The binder covered a patch of an Archease domain-containing protein from unclassified Elusimicrobiota. The patch was made mostly of strands, along with a short loop and part of a helix, and it mixed hydrophobic side chains with lysines and other polar residues.

Target sequence, possibly a single domain of the protein: MGKEFKTISHTDDLGIVVYGKNLKELFESAAFGMFSLIAKPVKYSKMKFMSVTVTANNTEDLLIAYLNELQHYYSVRKILLRSSKIMFLSENKVSAKITGEEISKHVILNDIKSARYHDLKIVKTRAGYKTEIIFEV

Starting binder, a nanobody (VHH) of 119 residues: QVKLEESGGGLVQAGRSLRLSCAASEHGPSIQAMGWFRQAPGKERESVAVISFRGDNTSYADSVKGRFTISRDNAKKTLYLQMNSLKPEDTAVYYCAADTLYSNGDWSWGQGTQVTVSS

Folding the sequences together gives this model.
Amino acid sequence: MGKEFKTISHTDDLGIVVYGKNLKELFESAAFGMFSLIAKPVKYSKMKFMSVTVTANNTEDLLIAYLNELQHYYSVRKILLRSSKIMFLSENKVSAKITGEEISKHVILNDIKSARYHDLKIVKTRAGYKTEIIFEV
Amino acid sequence: QVKLEESGGGLVQAGRSLRLSCAASEHGPSIQAMGWFRQAPGKERESVAVISFRGDNTSYADSVKGRFTISRDNAKKTLYLQMNSLKPEDTAVYYCAADTLYSNGDWSWGQGTQVTVSS
Repeated sequence: MGKEFKTISHTDDLGIVVYGKNLKELFESAAFGMFSLIAKPVKYSKMKFMSVTVTANNTEDLLIAYLNELQHYYSVRKILLRSSKIMFLSENKVSAKITGEEISKHVILNDIKSARYHDLKIVKTRAGYKTEIIFEV
Repeated sequence: QVKLEESGGGLVQAGRSLRLSCAASEHGPSIQAMGWFRQAPGKERESVAVISFRGDNTSYADSVKGRFTISRDNAKKTLYLQMNSLKPEDTAVYYCAADTLYSNGDWSWGQGTQVTVSS
């Protein structure tokens, strides 16, 4: 499972640089990174398992649409993502199994509203893929 | 790596107060949260109080709400825990912890300070 990211934090901007050896791991790392900035679990509570499917016009838009669907689960259903596994990924569609946790014993780190579409590019590297994602806070 | 040093523990009678301090090597933008955890003999380590560094959001264990207050002083690079109305069940080793942007979800821990509350 992809979990490799670095945090970008300047004045009013919050974001992540995400790495993956393939696109599936890039998507997994992006989800993990975003939720690591949303809240810090301090005690385990009841785990939840869900499936998510998202479509978009291209891979960059797909990544953002995927992250925003996960944020929607958090904001509406109070489920904090702990991990994700990408089951299917094409240019226009992603399906994932989500392991999440109901918020009860957490501290909120950042009030992330959404992942921003503007200027996202997925870059191929020798080690795989890299992208920079900026969040609306 | 952030270095954490706790102080202020000791033996105290029930109903009395203690203030724990945690000196940290940094309190800058690399810190997401800091907190106090405790471990009583024969029990698992549990969170007591946590404070986020953006927005000062706090979380307290139910057993300490209304009695304990977490706070921080960035100029002194110090985290505090004011513990009022202490009870024998508060007896534990208290640990300072920090969550940094470079730790990927892991807490960094201090060495701990013993708090013993006698009846």

All structures and binding effects here were computed rather than measured, so they may be mistaken. Each candidate was made from the parent, the best design up to that point. Residues are numbered sequentially along each chain, not by an antibody scheme.

## Candidate 1: V50G and S52M

Two CDR2 mutations removed the side chain of Val50 and lengthened Ser52 to methionine. Their original contacts were unknown, because the starting design could not be placed reliably on the target. The prediction was that this pair, if tested, should come out behind the parent. The candidate had no dependable placement either, so contacts could not explain the decline.

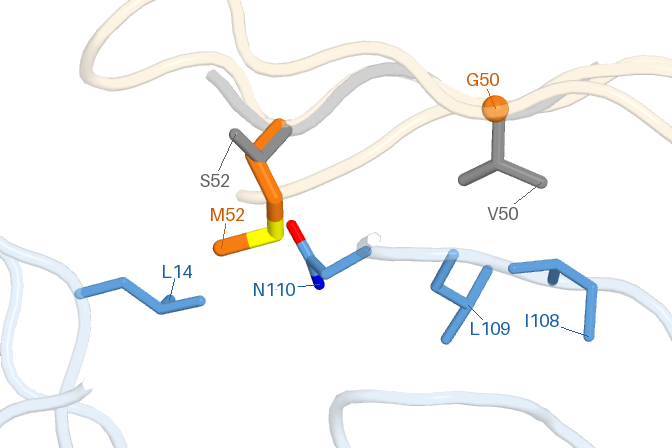
V50G and S52M near target Leu14, Ile108, Leu109 and Asn110, with the old binder laid onto the new pose (old side chains gray, new ones orange, target residues blue). Only one of the repeated predictions is pictured each time, with dashes for its possible hydrogen bonds; the text goes by what most predictions agree on, which may be fewer bonds.

## Candidate 2: S52F

Binder Ser52, its partners still unknown, was changed alone to phenylalanine. For binding to the target, S52F was predicted to be detrimental. No trustworthy pose emerged, though the result suggested that a large side chain suited this position poorly.

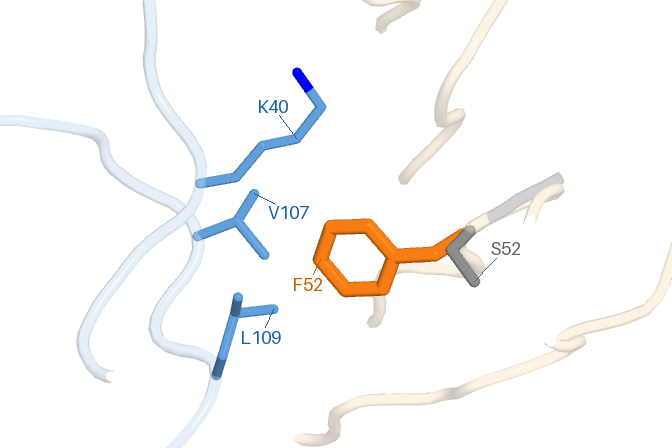
S52F near target Lys40, Val107 and Leu109, with the old binder laid onto the new pose.

## Candidate 3: Q32L and D99L

Leucines replaced Gln32 in CDR1 and Asp99 in CDR3, two polar residues with no established contacts. Introducing them gave a decline in computed binding. The binding mode stayed unresolved, and the effects of the two mutations could not be separated.

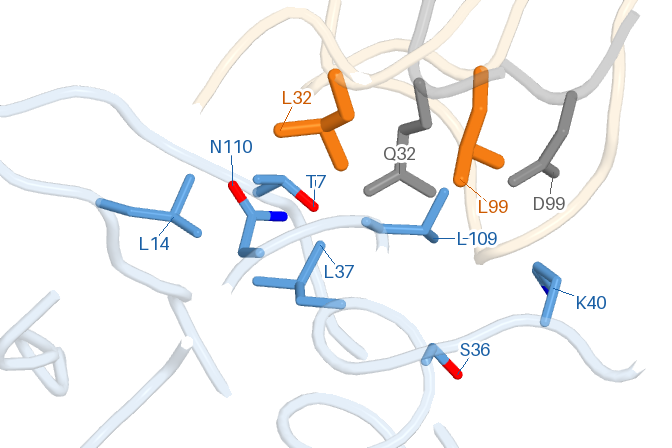
Q32L and D99L with target Thr7, Leu14, Ser36, Leu37, Lys40, Leu109 and Asn110.

## Candidate 4: A33R and D99Y

Ala33 in CDR1 became arginine and Asp99 became tyrosine, again with no known contacts to start from. This variant's modelled affinity sank below the parent's. Both mutations added bulk, but without a reliable structure the cause remained open.

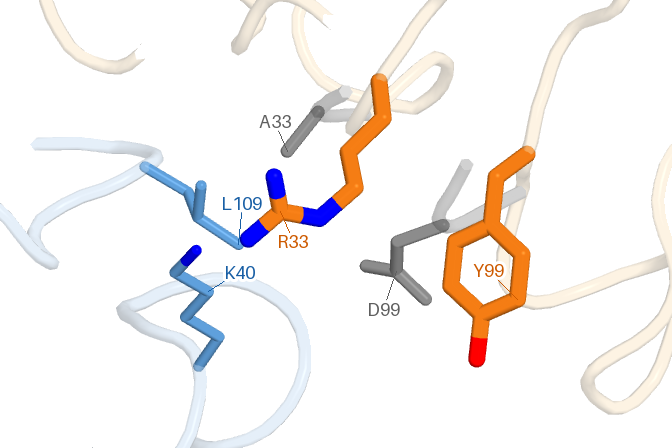
A33R and D99Y beside target Lys40 and Leu109.

## Candidate 5: N104K

Asn104 in CDR3, whose surroundings were equally uncertain, became lysine. With N104K on the binder, predicted binding went up relative to the parent. The complex now had a well-defined pose, in which Lys104 hydrogen-bonded to the backbone of target Lys3 and Phe5. The longer side chain may have reached carbonyl groups that asparagine could not, helping to anchor CDR3. N104K was carried forward.

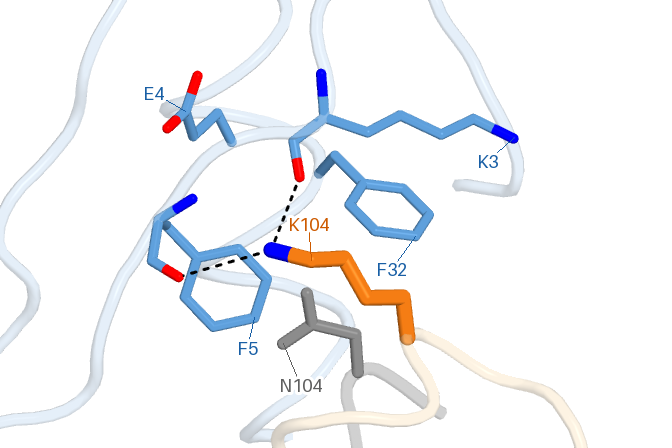
N104K with target Lys3, Glu4, Phe5 and Phe32.

## Candidate 6: A33R

Binder Ala33, which only grazed target Leu109, was changed to arginine on its own. Placed in the parent, A33R seemed strongly unfavorable to modelled binding, and the pose became uncertain again. A long, charged side chain probably fitted badly beside the hydrophobic leucine.

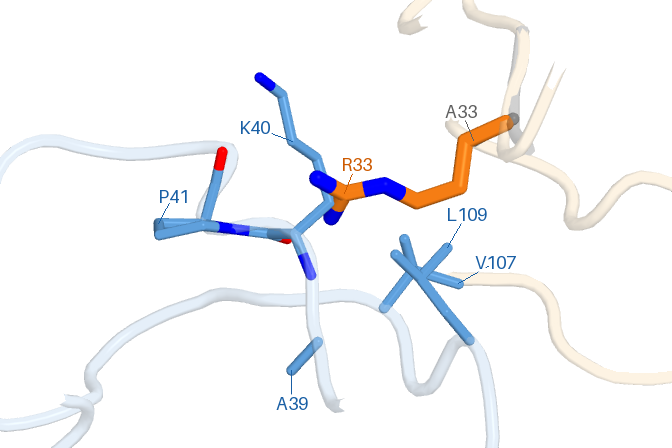
A33R laid onto the earlier design's pose, near target Ala39, Lys40, Pro41, Val107 and Leu109.

## Candidate 7: S52Q and T58V

In CDR2, glutamine replaced Ser52, which rested against target Leu109, and valine replaced Thr58, which brushed target Val107. If tested, the pair would be expected to come out far behind the parent. No reliable placement survived. Crowding at position 52 would agree with the methionine and phenylalanine results, although T58V could also have contributed.

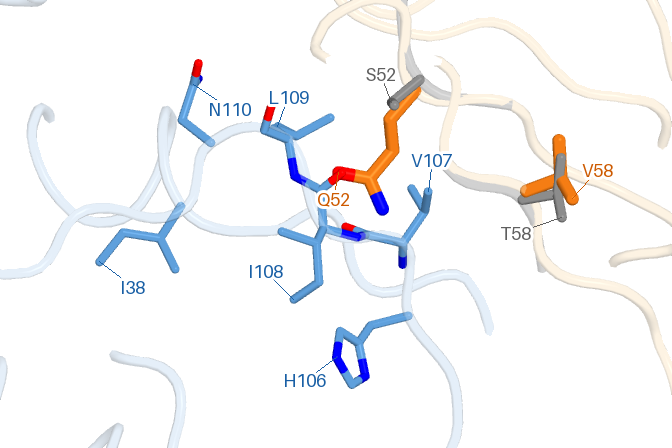
S52Q and T58V laid onto the earlier design's pose, near target Ile38 and His106 through Asn110.

## Candidate 8: R54S

Arg54 in CDR2, which hydrogen-bonded to target Asn110, was shortened to serine. For predicted binding, R54S was highly detrimental, and the binder no longer settled into a clear position. Serine can form hydrogen bonds too, but it probably lacked the reach to keep this link to the target's loop.

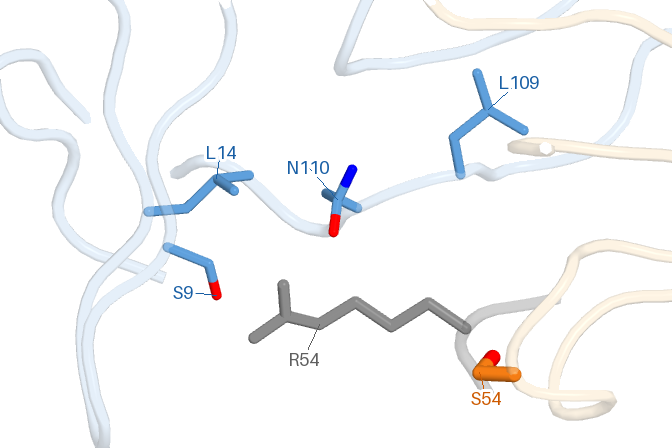
R54S laid onto the earlier design's pose, near target Ser9, Leu14, Leu109 and Asn110.

## Candidate 9: S52A and N57D

Binder Ser52, lying against target Leu109, became alanine, while Asn57, a CDR2 residue hydrogen-bonded to the backbone of target Ile108, became aspartate. Together they brought an improvement in computed binding. Both new residues contacted target Val107, and Asp57 kept the backbone bond, though binder Lys104 lost its bond to target Lys3.

Alanine plausibly suited a tight hydrophobic spot, and aspartate is a good acceptor for a backbone amide, but neither mutation was tried alone. Both entered the parent.

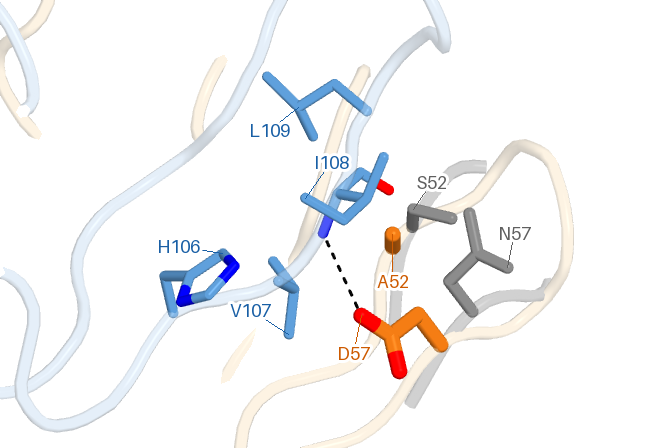
S52A and N57D with target His106, Val107, Ile108 and Leu109.

## Candidate 10: D99W

Binder Asp99, which lay against target Lys40 and formed a salt bridge with it, became tryptophan. The variant's predicted affinity sank far below the parent's, and its contacts could not be trusted. The mutation removed the lysine's charge partner and added a rigid ring that was probably too large for the site.

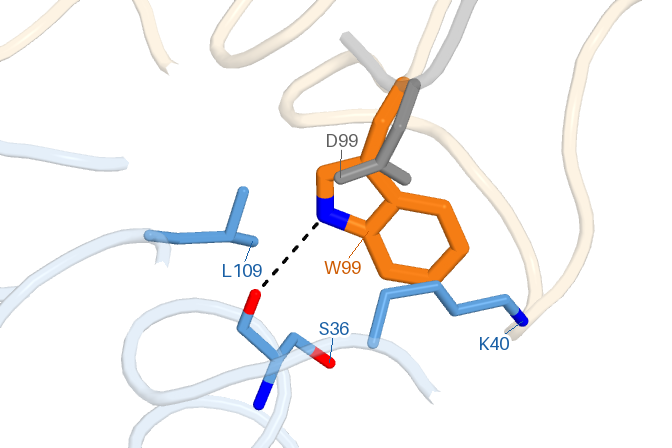
D99W with target Ser36, Lys40 and Leu109.

## Candidate 11: A33P

Proline replaced binder Ala33, then in light contact with target Val107 and Leu109. With A33P on the binder, computed binding fell steeply, leaving no well-defined complex. Proline restricts the backbone and lacks an amide hydrogen, so it may have distorted the end of CDR1. Taken with A33R, this suggested that even a residue with little contact can have strict shape requirements.

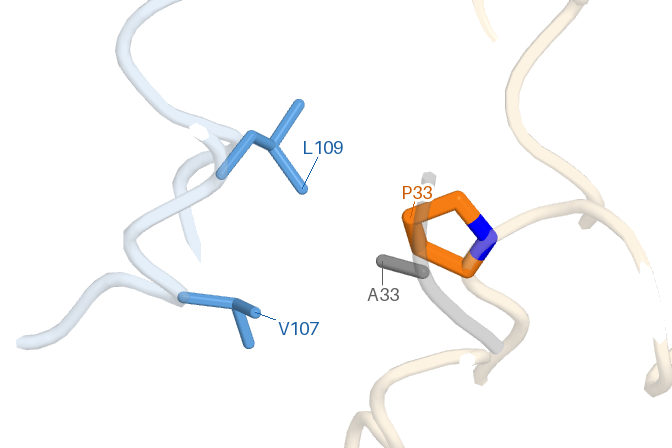
A33P beside target Val107 and Leu109.

## Candidate 12: G55T

Gly55 in CDR2, which had no consistent contact with the target, became threonine. Placed in the parent, G55T appeared favorable to predicted binding. Thr55 nestled against target Ile108 and hydrogen-bonded to its backbone. Threonine's methyl and hydroxyl groups likely suited a spot offering both a hydrophobic side chain and exposed backbone. The mutation was kept.

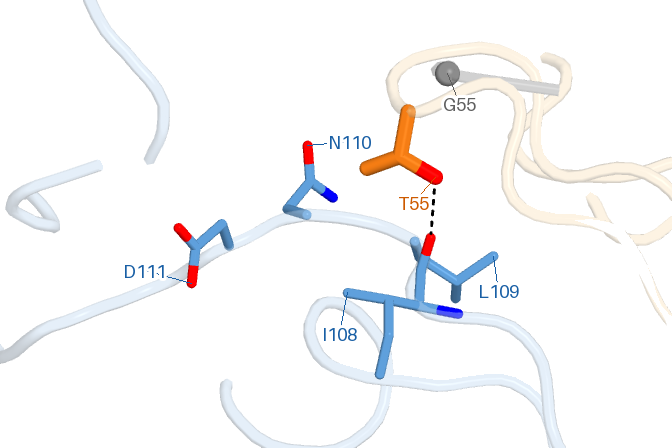
G55T with target Ile108, Leu109, Asn110 and Asp111.

## Candidate 13: D99Q and W107E

Two CDR3 residues touching target Lys40 changed: the salt-bridged Asp99 became glutamine, and Trp107 became glutamate. By the prediction, this candidate should come out behind the parent if tested.

Gln99 hydrogen-bonded to Lys40, Glu107 supplied a new salt bridge to it, and binder Asp57 gained contact with target Ile108. However, the packing around Lys40 was lost. Binder Gly105 also lost its backbone bond to that lysine, Gln32 its bond to the backbone of target Ser36, and Ala52 its contact with target Val107. Polar partners for the lysine's tip apparently did not make up for a looser fit.

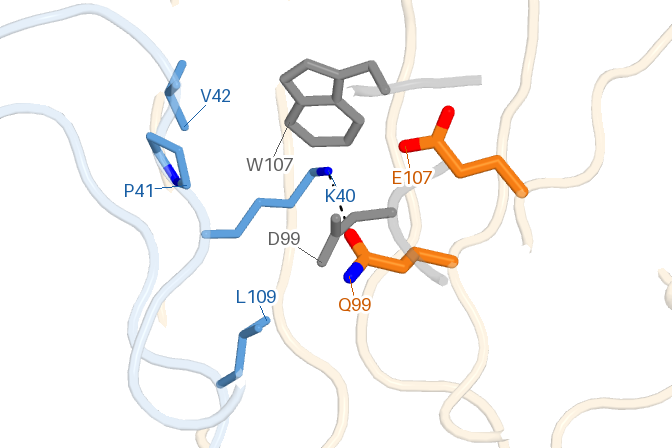
D99Q and W107E with target Lys40, Pro41, Val42 and Leu109.

## Candidate 14: D99L and G105V

Leucine replaced binder Asp99, the salt-bridge partner of target Lys40, and valine replaced Gly105 in CDR3, whose backbone hydrogen-bonded to the same lysine. Introducing the pair gave an improvement in modelled binding, and both were carried forward.

Leu99 pressed against target Lys40 and Leu109, while Val105 retained the backbone bond. Binder Thr55 gained contact with target Asn110, Asp57 shifted its packing from target Val107 to Ile108, and Gln32 lost its bond to target Ser36. Leucine may have bridged two hydrocarbon surfaces without the bulk of tyrosine or tryptophan. Still, D99L had fared poorly alongside Q32L in the starting design, so it could not be given sole credit.

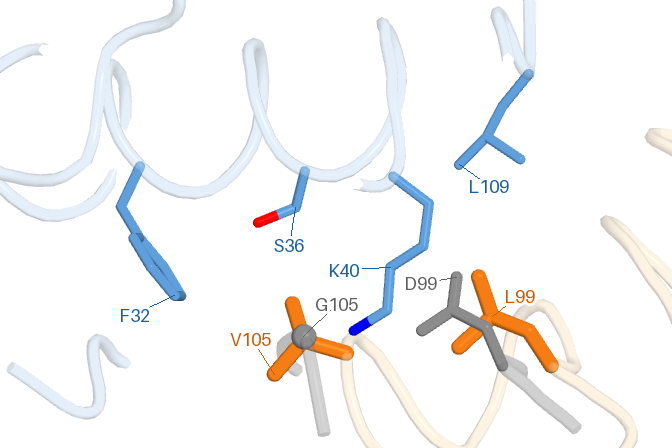
D99L and G105V with target Phe32, Ser36, Lys40 and Leu109.

## Candidate 15: T55V and V105I

Binder Thr55, which touched target Ile108 and Asn110 and hydrogen-bonded to the Ile108 backbone, became valine. Binder Val105, bonded through its backbone to target Lys40, became isoleucine. The variant's expected affinity dropped far below the parent's.

Val55 contacted target Ile108, Leu109 and Asn110 but made no hydrogen bond, Ile105 merely skimmed Lys40, and binder Ala52 came away from target Val107. Either lost hydrogen bond, or both, could have driven the decline.

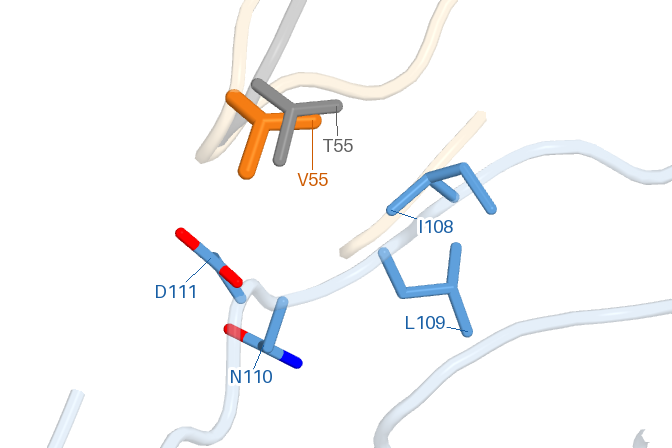
T55V with target Ile108, Leu109, Asn110 and Asp111.

## Candidate 16: S59I

Ser59 in CDR2, which made glancing contact with target Val42, Lys105, His106 and Val107, became isoleucine. With S59I on the binder, predicted binding stayed about flat. Ile59 sat more closely against target Lys105 and Val107, and the contacts did not explain why this brought no gain. The mutation was not kept.

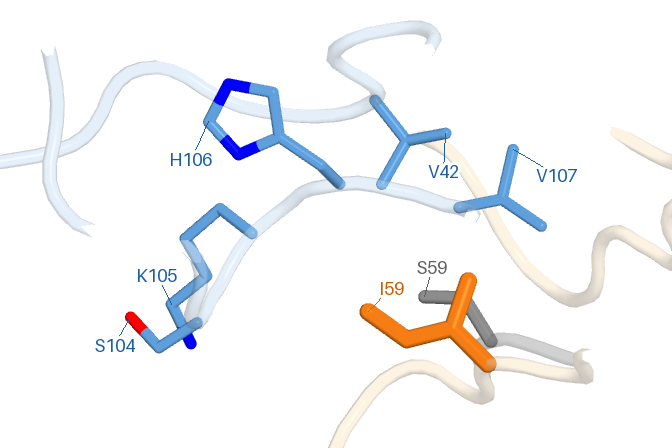
S59I with target Val42 and Ser104 through Val107.

## The final design

Candidate 14 was the best design overall. It carried S52A, G55T, N57D, D99L, N104K and G105V, had a confidently modelled interface, and was predicted to bind far better than the start.

Final sequence: QVKLEESGGGLVQAGRSLRLSCAASEHGPSIQAMGWFRQAPGKERESVAVIAFRTDDTSYADSVKGRFTISRDNAKKTLYLQMNSLKPEDTAVYYCAALTLYSKVDWSWGQGTQVTVSS

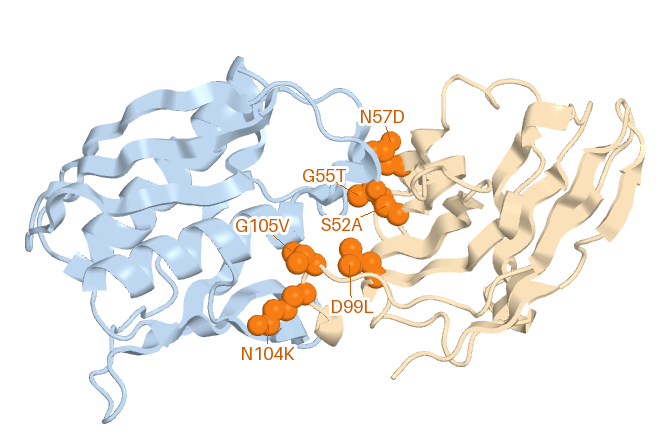
The whole final complex, with the target pale blue, the binder pale orange and the side chains that differ from the start as orange spheres.

## What the target wanted from a binder

The predictions favored a CDR2 fitted closely to the target's stretch from Val107 to Asn110. Binder Val50 and a small Ala52 covered target Val107, Thr55 and Asp57 hydrogen-bonded to the backbone of target Ile108, and the long Arg54 reached target Asn110.

Around target Lys40, they favored hydrophobic packing from binder Leu99 and Trp107, plus a backbone hydrogen bond from Val105, with no salt bridge required. Lysine was preferred over asparagine at binder position 104 and ended up against target Phe5, while Leu101 covered target Thr7. In CDR1, Gln32 lay against target Leu109. The framework added contacts whose importance was never probed: Ser47 met target Val42, and the Tyr60 backbone and Asp62 carboxylate engaged target Lys105, which also sat near the like-charged binder Lys65.

The predictions argued against larger residues at binder position 52, arginine or proline at 33, serine at 54 and aromatic rings at 99. On the evidence of paired mutations, they also disfavored trading the packing around target Lys40 for polar contacts, or giving up the hydrogen bonds at binder positions 55 and 105 for more hydrophobic surface.